Target, a fibronectin type-III domain-containing protein from Niastella populi: MVSILDDLADYVTTTSNGDKTMLLSSGFDITGDKDLTQALPPIGKVVVVSDQSGQATTRVNRVAGARSYVHQYTTDPLSPDNVWISETTTEREHTFTNLRSVARYWFRVLAVGKGKQVVYSPPVARVIQ

Starting design, an 85-residue minibinder: SSEKERELLQEYKAIKYAVKYLAEELKEGDDEEVEIDLENMYEPAKQFHYVVSKKPDISDEVKAKFREVYEIVKALYEKYKKSRQ

Folding the sequences together gives this model.
Amino acid sequence: MVSILDDLADYVTTTSNGDKTMLLSSGFDITGDKDLTQALPPIGKVVVVSDQSGQATTRVNRVAGARSYVHQYTTDPLSPDNVWISETTTEREHTFTNLRSVARYWFRVLAVGKGKQVVYSPPVARVIQ
Amino acid sequence: SSEKERELLQEYKAIKYAVKYLAEELKEGDDEEVEIDLENMYEPAKQFHYVVSKKPDISDEVKAKFREVYEIVKALYEKYKKSRQ
Repeated sequence: MVSILDDLADYVTTTSNGDKTMLLSSGFDITGDKDLTQALPPIGKVVVVSDQSGQATTRVNRVAGARSYVHQYTTDPLSPDNVWISETTTEREHTFTNLRSVARYWFRVLAVGKGKQVVYSPPVARVIQ
Repeated sequence: SSEKERELLQEYKAIKYAVKYLAEELKEGDDEEVEIDLENMYEPAKQFHYVVSKKPDISDEVKAKFREVYEIVKALYEKYKKSRQ
């Protein structure tokens, strides 16, 4: 088990090493004096739980420099044309209500910082209880 | 339009970062969290690739980016599933 997981980690590292966007997002310091203090860290995942009928709670880790979080959902299937229902809050957690039970939705969270900065989470699908 | 592509590029960046985040979880040895996060990443990577590839109003550059992340996540997913057998 461990050696297979090490192989997976090596594969991910090897295939992503050519991505300069990931290197820049990790705090590479060539950008000058304008914006490094305002760059938002990326969001690695969103946690979505549906413990109550018709409800789903979205949560992300705190994003340094975020002024607000936009919690969003849309219906399945995922598409660039989807309209996302949004709730903007200062909290990194939010509960949506009045969702259809047994229906499948997609959820994501955007962190919003100073000067139009926005970072997106990956979307996550959940079937609602 | 260019707004759709801007949002798609944000999702591309999020998925690419999530791949790096998963590598860190693998080094910590949390098998249950890795499985959950990998399955959560596979579905959106697959759907974005599939849907984007069929849209004539999306540039070839954006289509290639989603193909790239889908192939990476698919390879990880397949290796993980094989390792559990």

The site spanned a helical stretch of the target, including L8, A9 and V12, and a surface of strands and loops. That surface offered aromatic W106 and Y120, nonpolar L78, P80 and P123, and charged K45, D81, R104 and R108. The binder's first helix reached both regions, its second lay mainly along the strands and loops, and its third faced the helical stretch. Every structure and binding outcome here comes from computation, and none from measurement.

Trial 1 combined L8→V, K27→N and N40→S in the binder. Compared with the starting design, it showed a large predicted loss of affinity. In the second helix, N40 had rested against target V124 and hydrogen-bonded to R126, whereas the shorter serine only grazed P123. In the first helix, valine still met target P80, while asparagine lost the lysine's faint contact with A9. The pose also shifted. The lost hydrogen bond may have mattered, but the mutations were not separated, and none was kept.

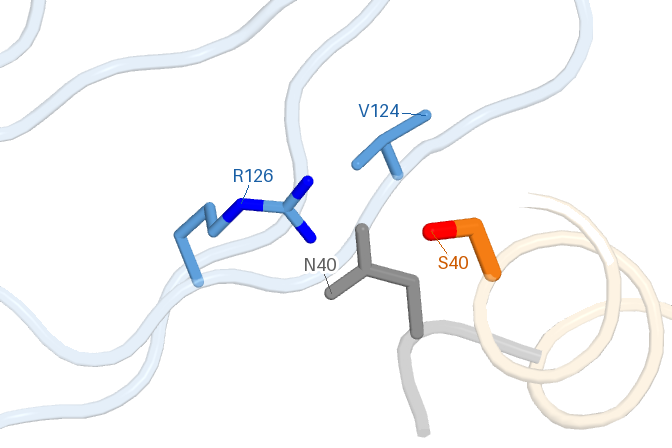
Binder N40→S near target V124 and R126, with the old side chain gray, the new one orange and target residues blue. Throughout, dashed lines are the polar contacts of just the one model drawn; a bond that most other predictions lack is treated as absent in the text.

Trial 2 made P44→A in the binder's second helix. With this mutation in the sequence, predicted affinity was much higher. Proline had touched target W106 and P123, and alanine kept only W106. Along the first helix, A18, K20 and A23 gained contacts with target P122, S16 and A9, although some contacts elsewhere were lost. Proline lacks the amide hydrogen needed for a helical hydrogen bond, so alanine may have allowed a more regular helix that fitted the site better. This became the best design so far.

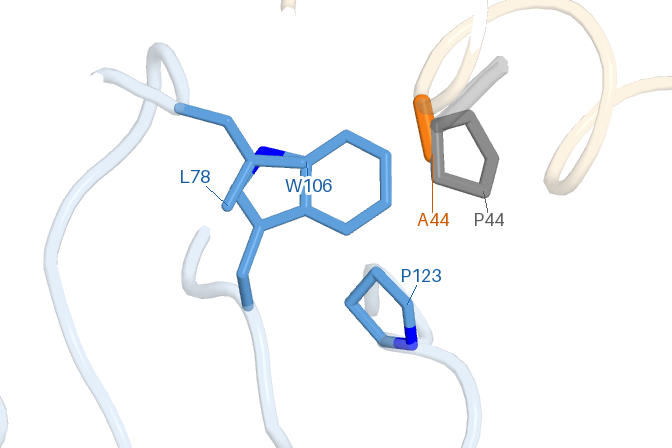
Binder P44→A beside target L78, W106 and P123.

Trial 3 tried L76→V in the binder's third helix. The variant was predicted to roughly preserve affinity. Leucine had packed against target L8 and V12, which the shorter valine only brushed. Close packing here seemed to contribute little, and leucine stayed.

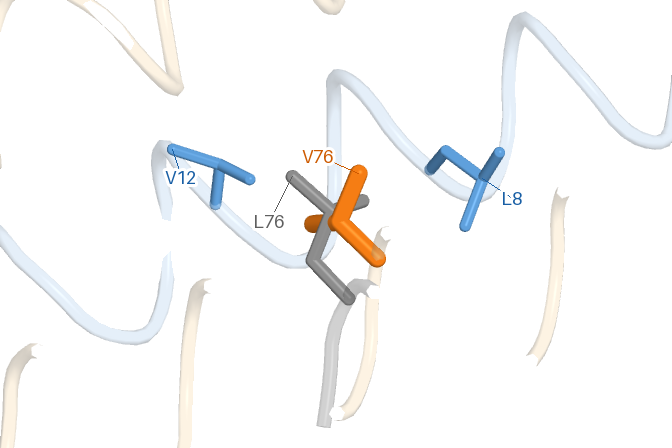
Binder L76→V facing target L8 and V12.

Trial 4 introduced A23→H in the binder's first helix. The modelled consequence was essentially preserved binding. Histidine kept alanine's contacts with target A9 and V12 and reached L8 too, but binder V19, K20 and K27 lost contacts along the same target helix. The ring apparently fitted by trading one contact for another, and it was not retained.

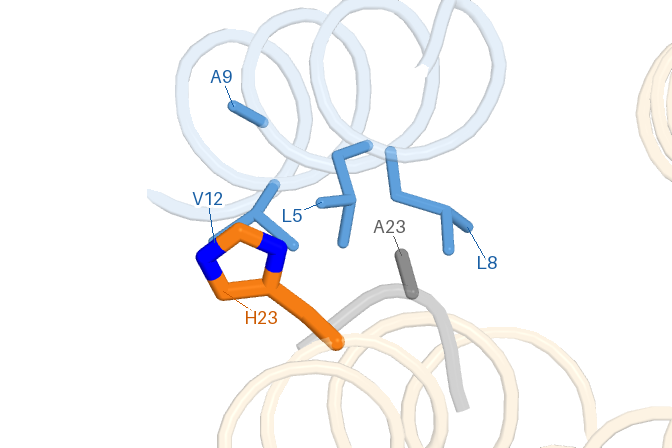
Binder A23→H near target L5, L8, A9 and V12.

Trial 5 joined F48→V, V52→I and K55→F, in and just beyond the binder's second helix. Against the best design so far, the computed loss of affinity was large. F48 had lain against target L78, which valine scarcely reached, and isoleucine lost V52's slight contact with P80. Phenylalanine gave up K55's salt bridge to target D81 for a glancing contact with P80. Together these changes probably loosened the hold on this target loop, though no single one could be blamed. All were dropped.

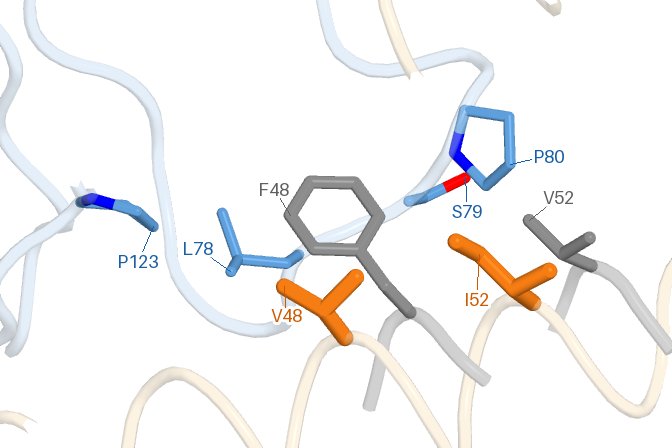
Binder F48→V and V52→I near target L78, S79, P80 and P123.

Trial 6 reversed a charge in the binder's first helix with K20→E. Once it was in place, predicted affinity was about the same. Lysine had touched target S16, and glutamate added a hydrogen bond to that contact. An exposed hydrogen bond often does little more than replace one to water, which may explain the result. Lysine stayed.

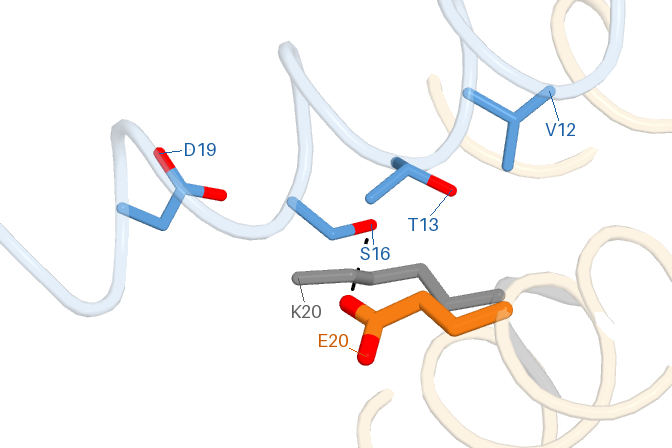
Binder K20→E near target V12, T13, S16 and D19.

Trial 7 removed the same side chain with K20→G. This variant was modelled as broadly affinity-preserving. Glycine lost the contact with target S16 and made no other lasting one. Since a positive charge, a negative charge and no side chain all fared alike, binder position 20 appeared to matter little. Glycine was not adopted.

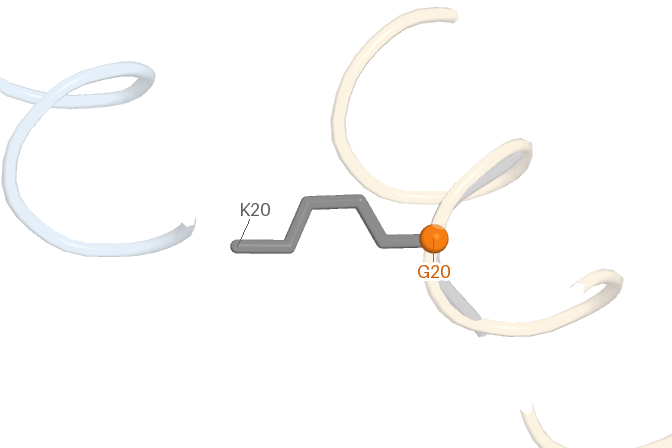
Binder K20→G, with the old binder laid onto the new pose and no target residue close enough to be drawn.

Trial 8 brought together K4→A, Y17→W and L76→V in the binder. The predicted result was weakened binding. Alanine lost K4's contact with target P80 and its salt bridge to D81. Y17, further along the first helix, had covered target P42, I43 and G44, but the larger tryptophan met only P42. Valine at 76 touched target L8, Y11 and V12. Because L76→V had been neutral alone, the first-helix mutations were the likelier causes. The set was discarded.

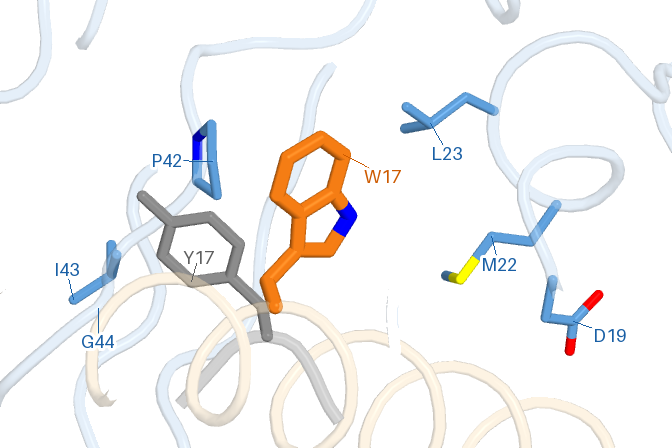
Binder Y17→W near target residues including P42, I43 and G44.

Trial 9 tested Q10→H in the binder's first helix. Relative to the best design so far, it showed little change in predicted affinity. Glutamine had leaned on target Y120, and histidine reached both Y120 and V118. Covering more of this strand brought no evident benefit, so glutamine remained.

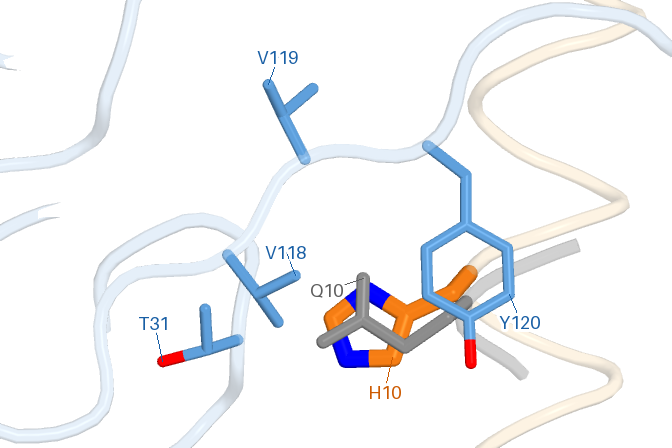
Binder Q10→H beside target V118, V119 and Y120.

Trial 10 made K79→R in the binder's third helix. With arginine present, computed affinity was practically unchanged. Both side chains lay against target L8, presumably through their nonpolar stems. The swap conserved both charge and contact, and it was not carried forward.

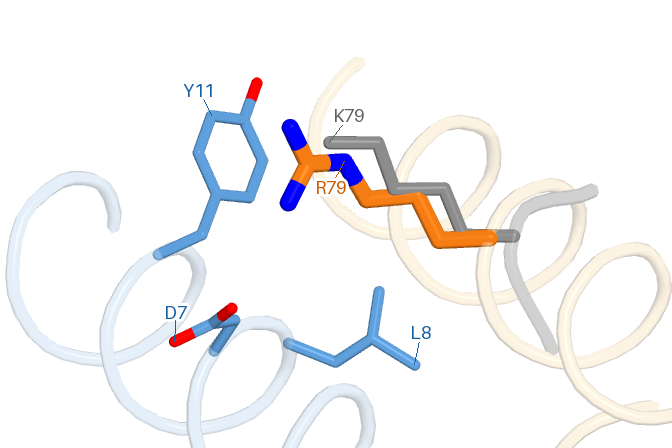
Binder K79→R near target D7, L8 and Y11.

Trial 11 combined Y17→G, L26→I and Q47→H in the binder. The variant was predicted to be strongly affinity-lowering. In the second helix, Q47 had touched target P77 and L78 and hydrogen-bonded to D76 and the backbone of L78. Histidine contacted L78 and W106 but made neither hydrogen bond. Glycine lost Y17's contacts with target P42 through G44, position 26 stayed marginal, and the pose shifted. The missing hydrogen bonds or a first helix loosened by glycine could each have contributed. Nothing was kept.

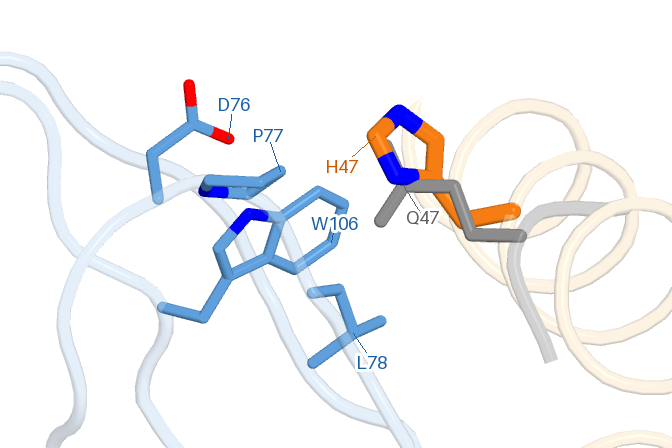
Binder Q47→H near target D76, P77, L78 and W106.

Trial 12 placed Q10→I, K16→L and K27→L in the binder's first helix. The computed consequence was weaker binding. Isoleucine kept the contact with target Y120. Leucine at 16 met target V12, T15 and S16, where lysine had only skimmed S16. At 27, leucine reached target V2, L5 and D6 but gave up lysine's contact with A9 and salt bridge to D10. The added nonpolar contact may not have repaid that lost pairing, and the group was set aside.

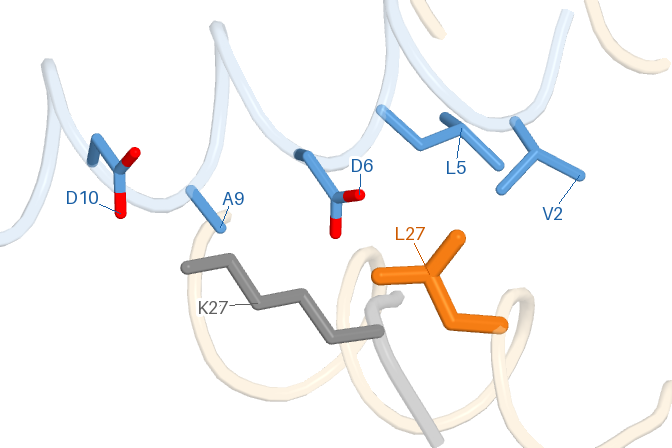
Binder K27→L near target V2, L5, D6, A9 and D10.

Trial 13 joined K4→M, I36→E and F48→Y in the binder. Compared with the best design so far, it showed a predicted gain in affinity. Methionine kept K4's contact with target P80 without the salt bridge to D81. Glutamate came just within reach of target R126, where isoleucine had made no steady contact. Tyrosine preserved F48's contact with target L78 and extended to P80. Fuller coverage of this loop and a negative charge near an arginine were both plausible benefits, but no mutation was tested alone. All three entered the new best design so far.

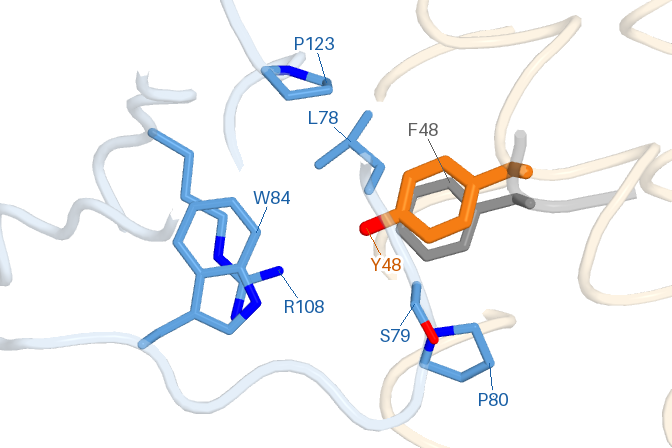
Binder F48→Y near target residues including L78, P80 and P123.

Trial 14 neutralized a charge in the binder's first helix with E11→Q. After this mutation, modelled affinity stayed about level. The salt bridge to target R108 became a hydrogen bond. Glutamine also kept the contact with target Y120, touched P123 and hydrogen-bonded to the backbone of S121. These neutral interactions seemed able to replace the charge pair, and glutamate stayed.

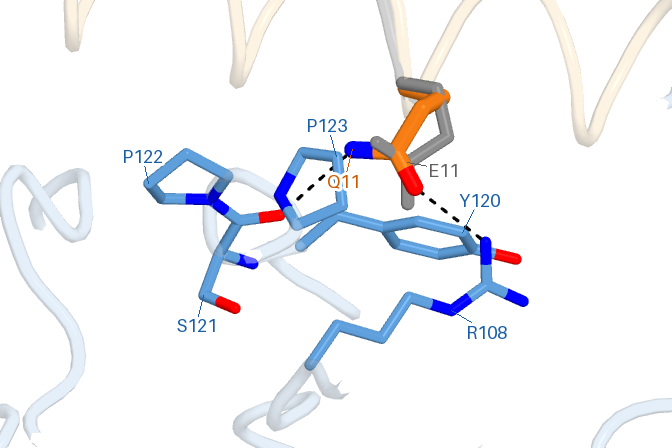
Binder E11→Q near target R108, Y120, S121 and P123.

Trial 15 returned to binder Q10→H, now on the updated design. The variant was predicted to be about affinity-neutral. As before, histidine added target V118 to glutamine's contact with Y120. The agreement between two backgrounds suggested a tolerant position, and glutamine was again retained.

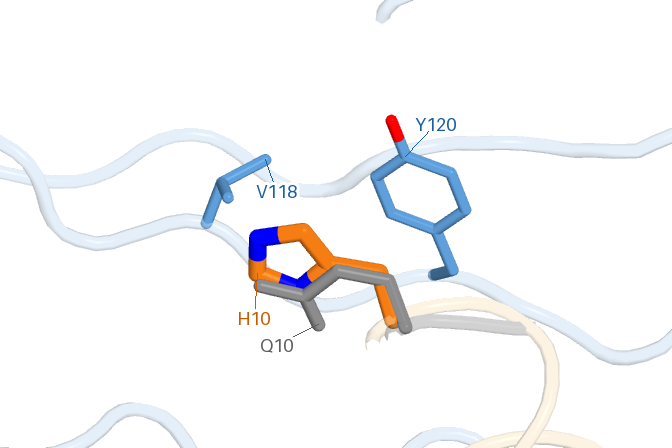
Binder Q10→H against target V118 and Y120.

Trial 16 combined E11→Q, Y17→A and S59→A in the binder. The predicted consequence was largely preserved binding. Glutamine again hydrogen-bonded to target R108 and the backbone of S121, and loop position 59 made no lasting target contact as either residue. Alanine at 17 only grazed target P42, giving up tyrosine's broad cover of that loop. The ring therefore looked dispensable, so lost contacts at 17 were an unlikely sole explanation for trials 8 and 11. These mutations were not kept.

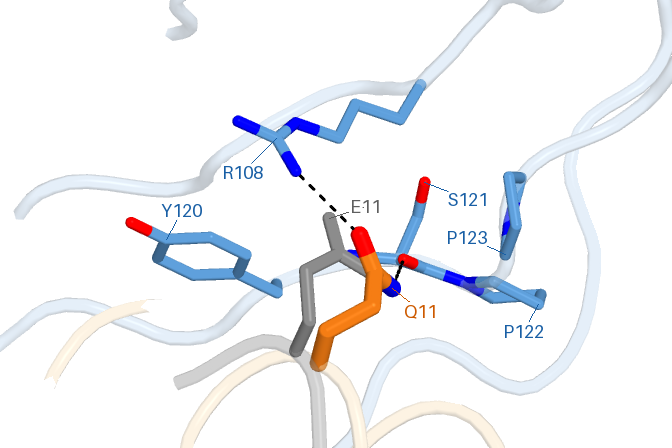
Binder E11→Q beside target R108 and the stretch from Y120 to P123.

Trial 17 tried A18→G in the binder's first helix. Against the best design so far, computed affinity hardly changed. Alanine's methyl group had rested on target P122, while glycine only brushed P122 and G44. That small contact appeared expendable, though alanine remained.

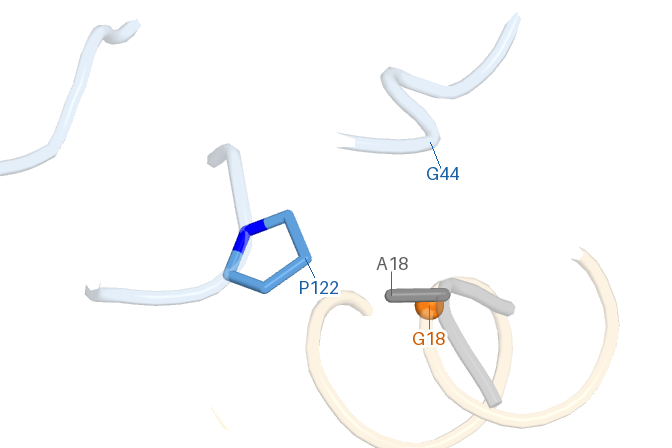
Binder A18→G near target G44 and P122.

Trial 18 introduced V51→W, V62→I and Y77→H in the binder. With these in the sequence, predicted affinity was much the same. V51, in the second helix, had touched target S79 and P80, and tryptophan met P77 and S79 instead. The third-helix positions 62 and 77 had no steady target contact before or after. The large ring seemed to relocate contact without improving it, and the set was not adopted.

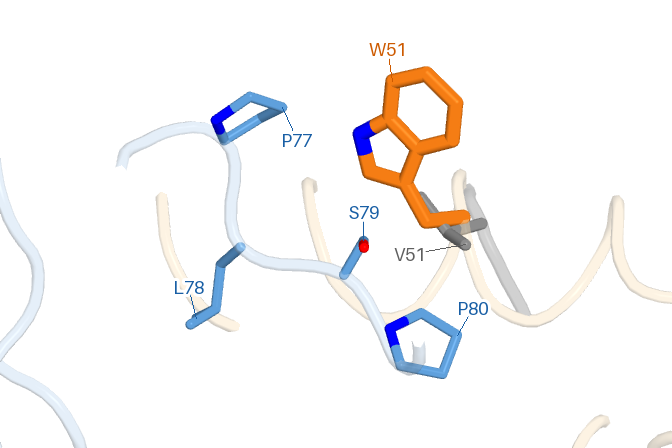
Binder V51→W near target P77, L78, S79 and P80.

The best design overall came from trial 13 and carried K4→M, I36→E, P44→A and F48→Y. It had a confidently modelled interface and was predicted to bind much better than the starting design.

Final design: SSEMERELLQEYKAIKYAVKYLAEELKEGDDEEVEEDLENMYEAAKQYHYVVSKKPDISDEVKAKFREVYEIVKALYEKYKKSRQ

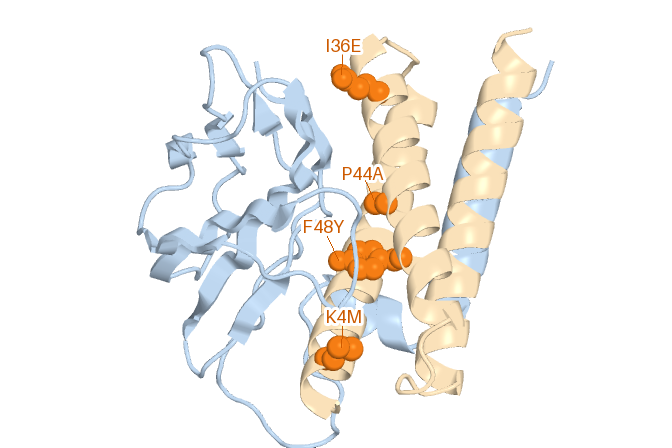
The final complex, with the target pale blue, the binder pale orange and side chains that differ from the start as orange spheres.

For this target, the predictions favored a well-seated second helix in the binder. The clearest preference was alanine over proline at position 44, against target W106. Evidence from combined mutations also favored an aromatic residue at 48 against target L78 and P80, with methionine at 4 and glutamate at 36 belonging to the same improved design. More tentatively, the models supported hydrogen-bonding amides at binder 40 and 47, which engaged the target backbone, and lysines at 27 and 55, which paired with target D10 and D81. At binder 11, either glutamate or glutamine suited target R108.

Binder positions 10, 18, 20, 23, 76 and 79 tolerated the substitutions tried, and extra contact there brought no predicted gain. The predictions argued against proline at 44 and, less certainly, against shrinking 48 or giving up the polar contacts at 27, 40, 47 and 55.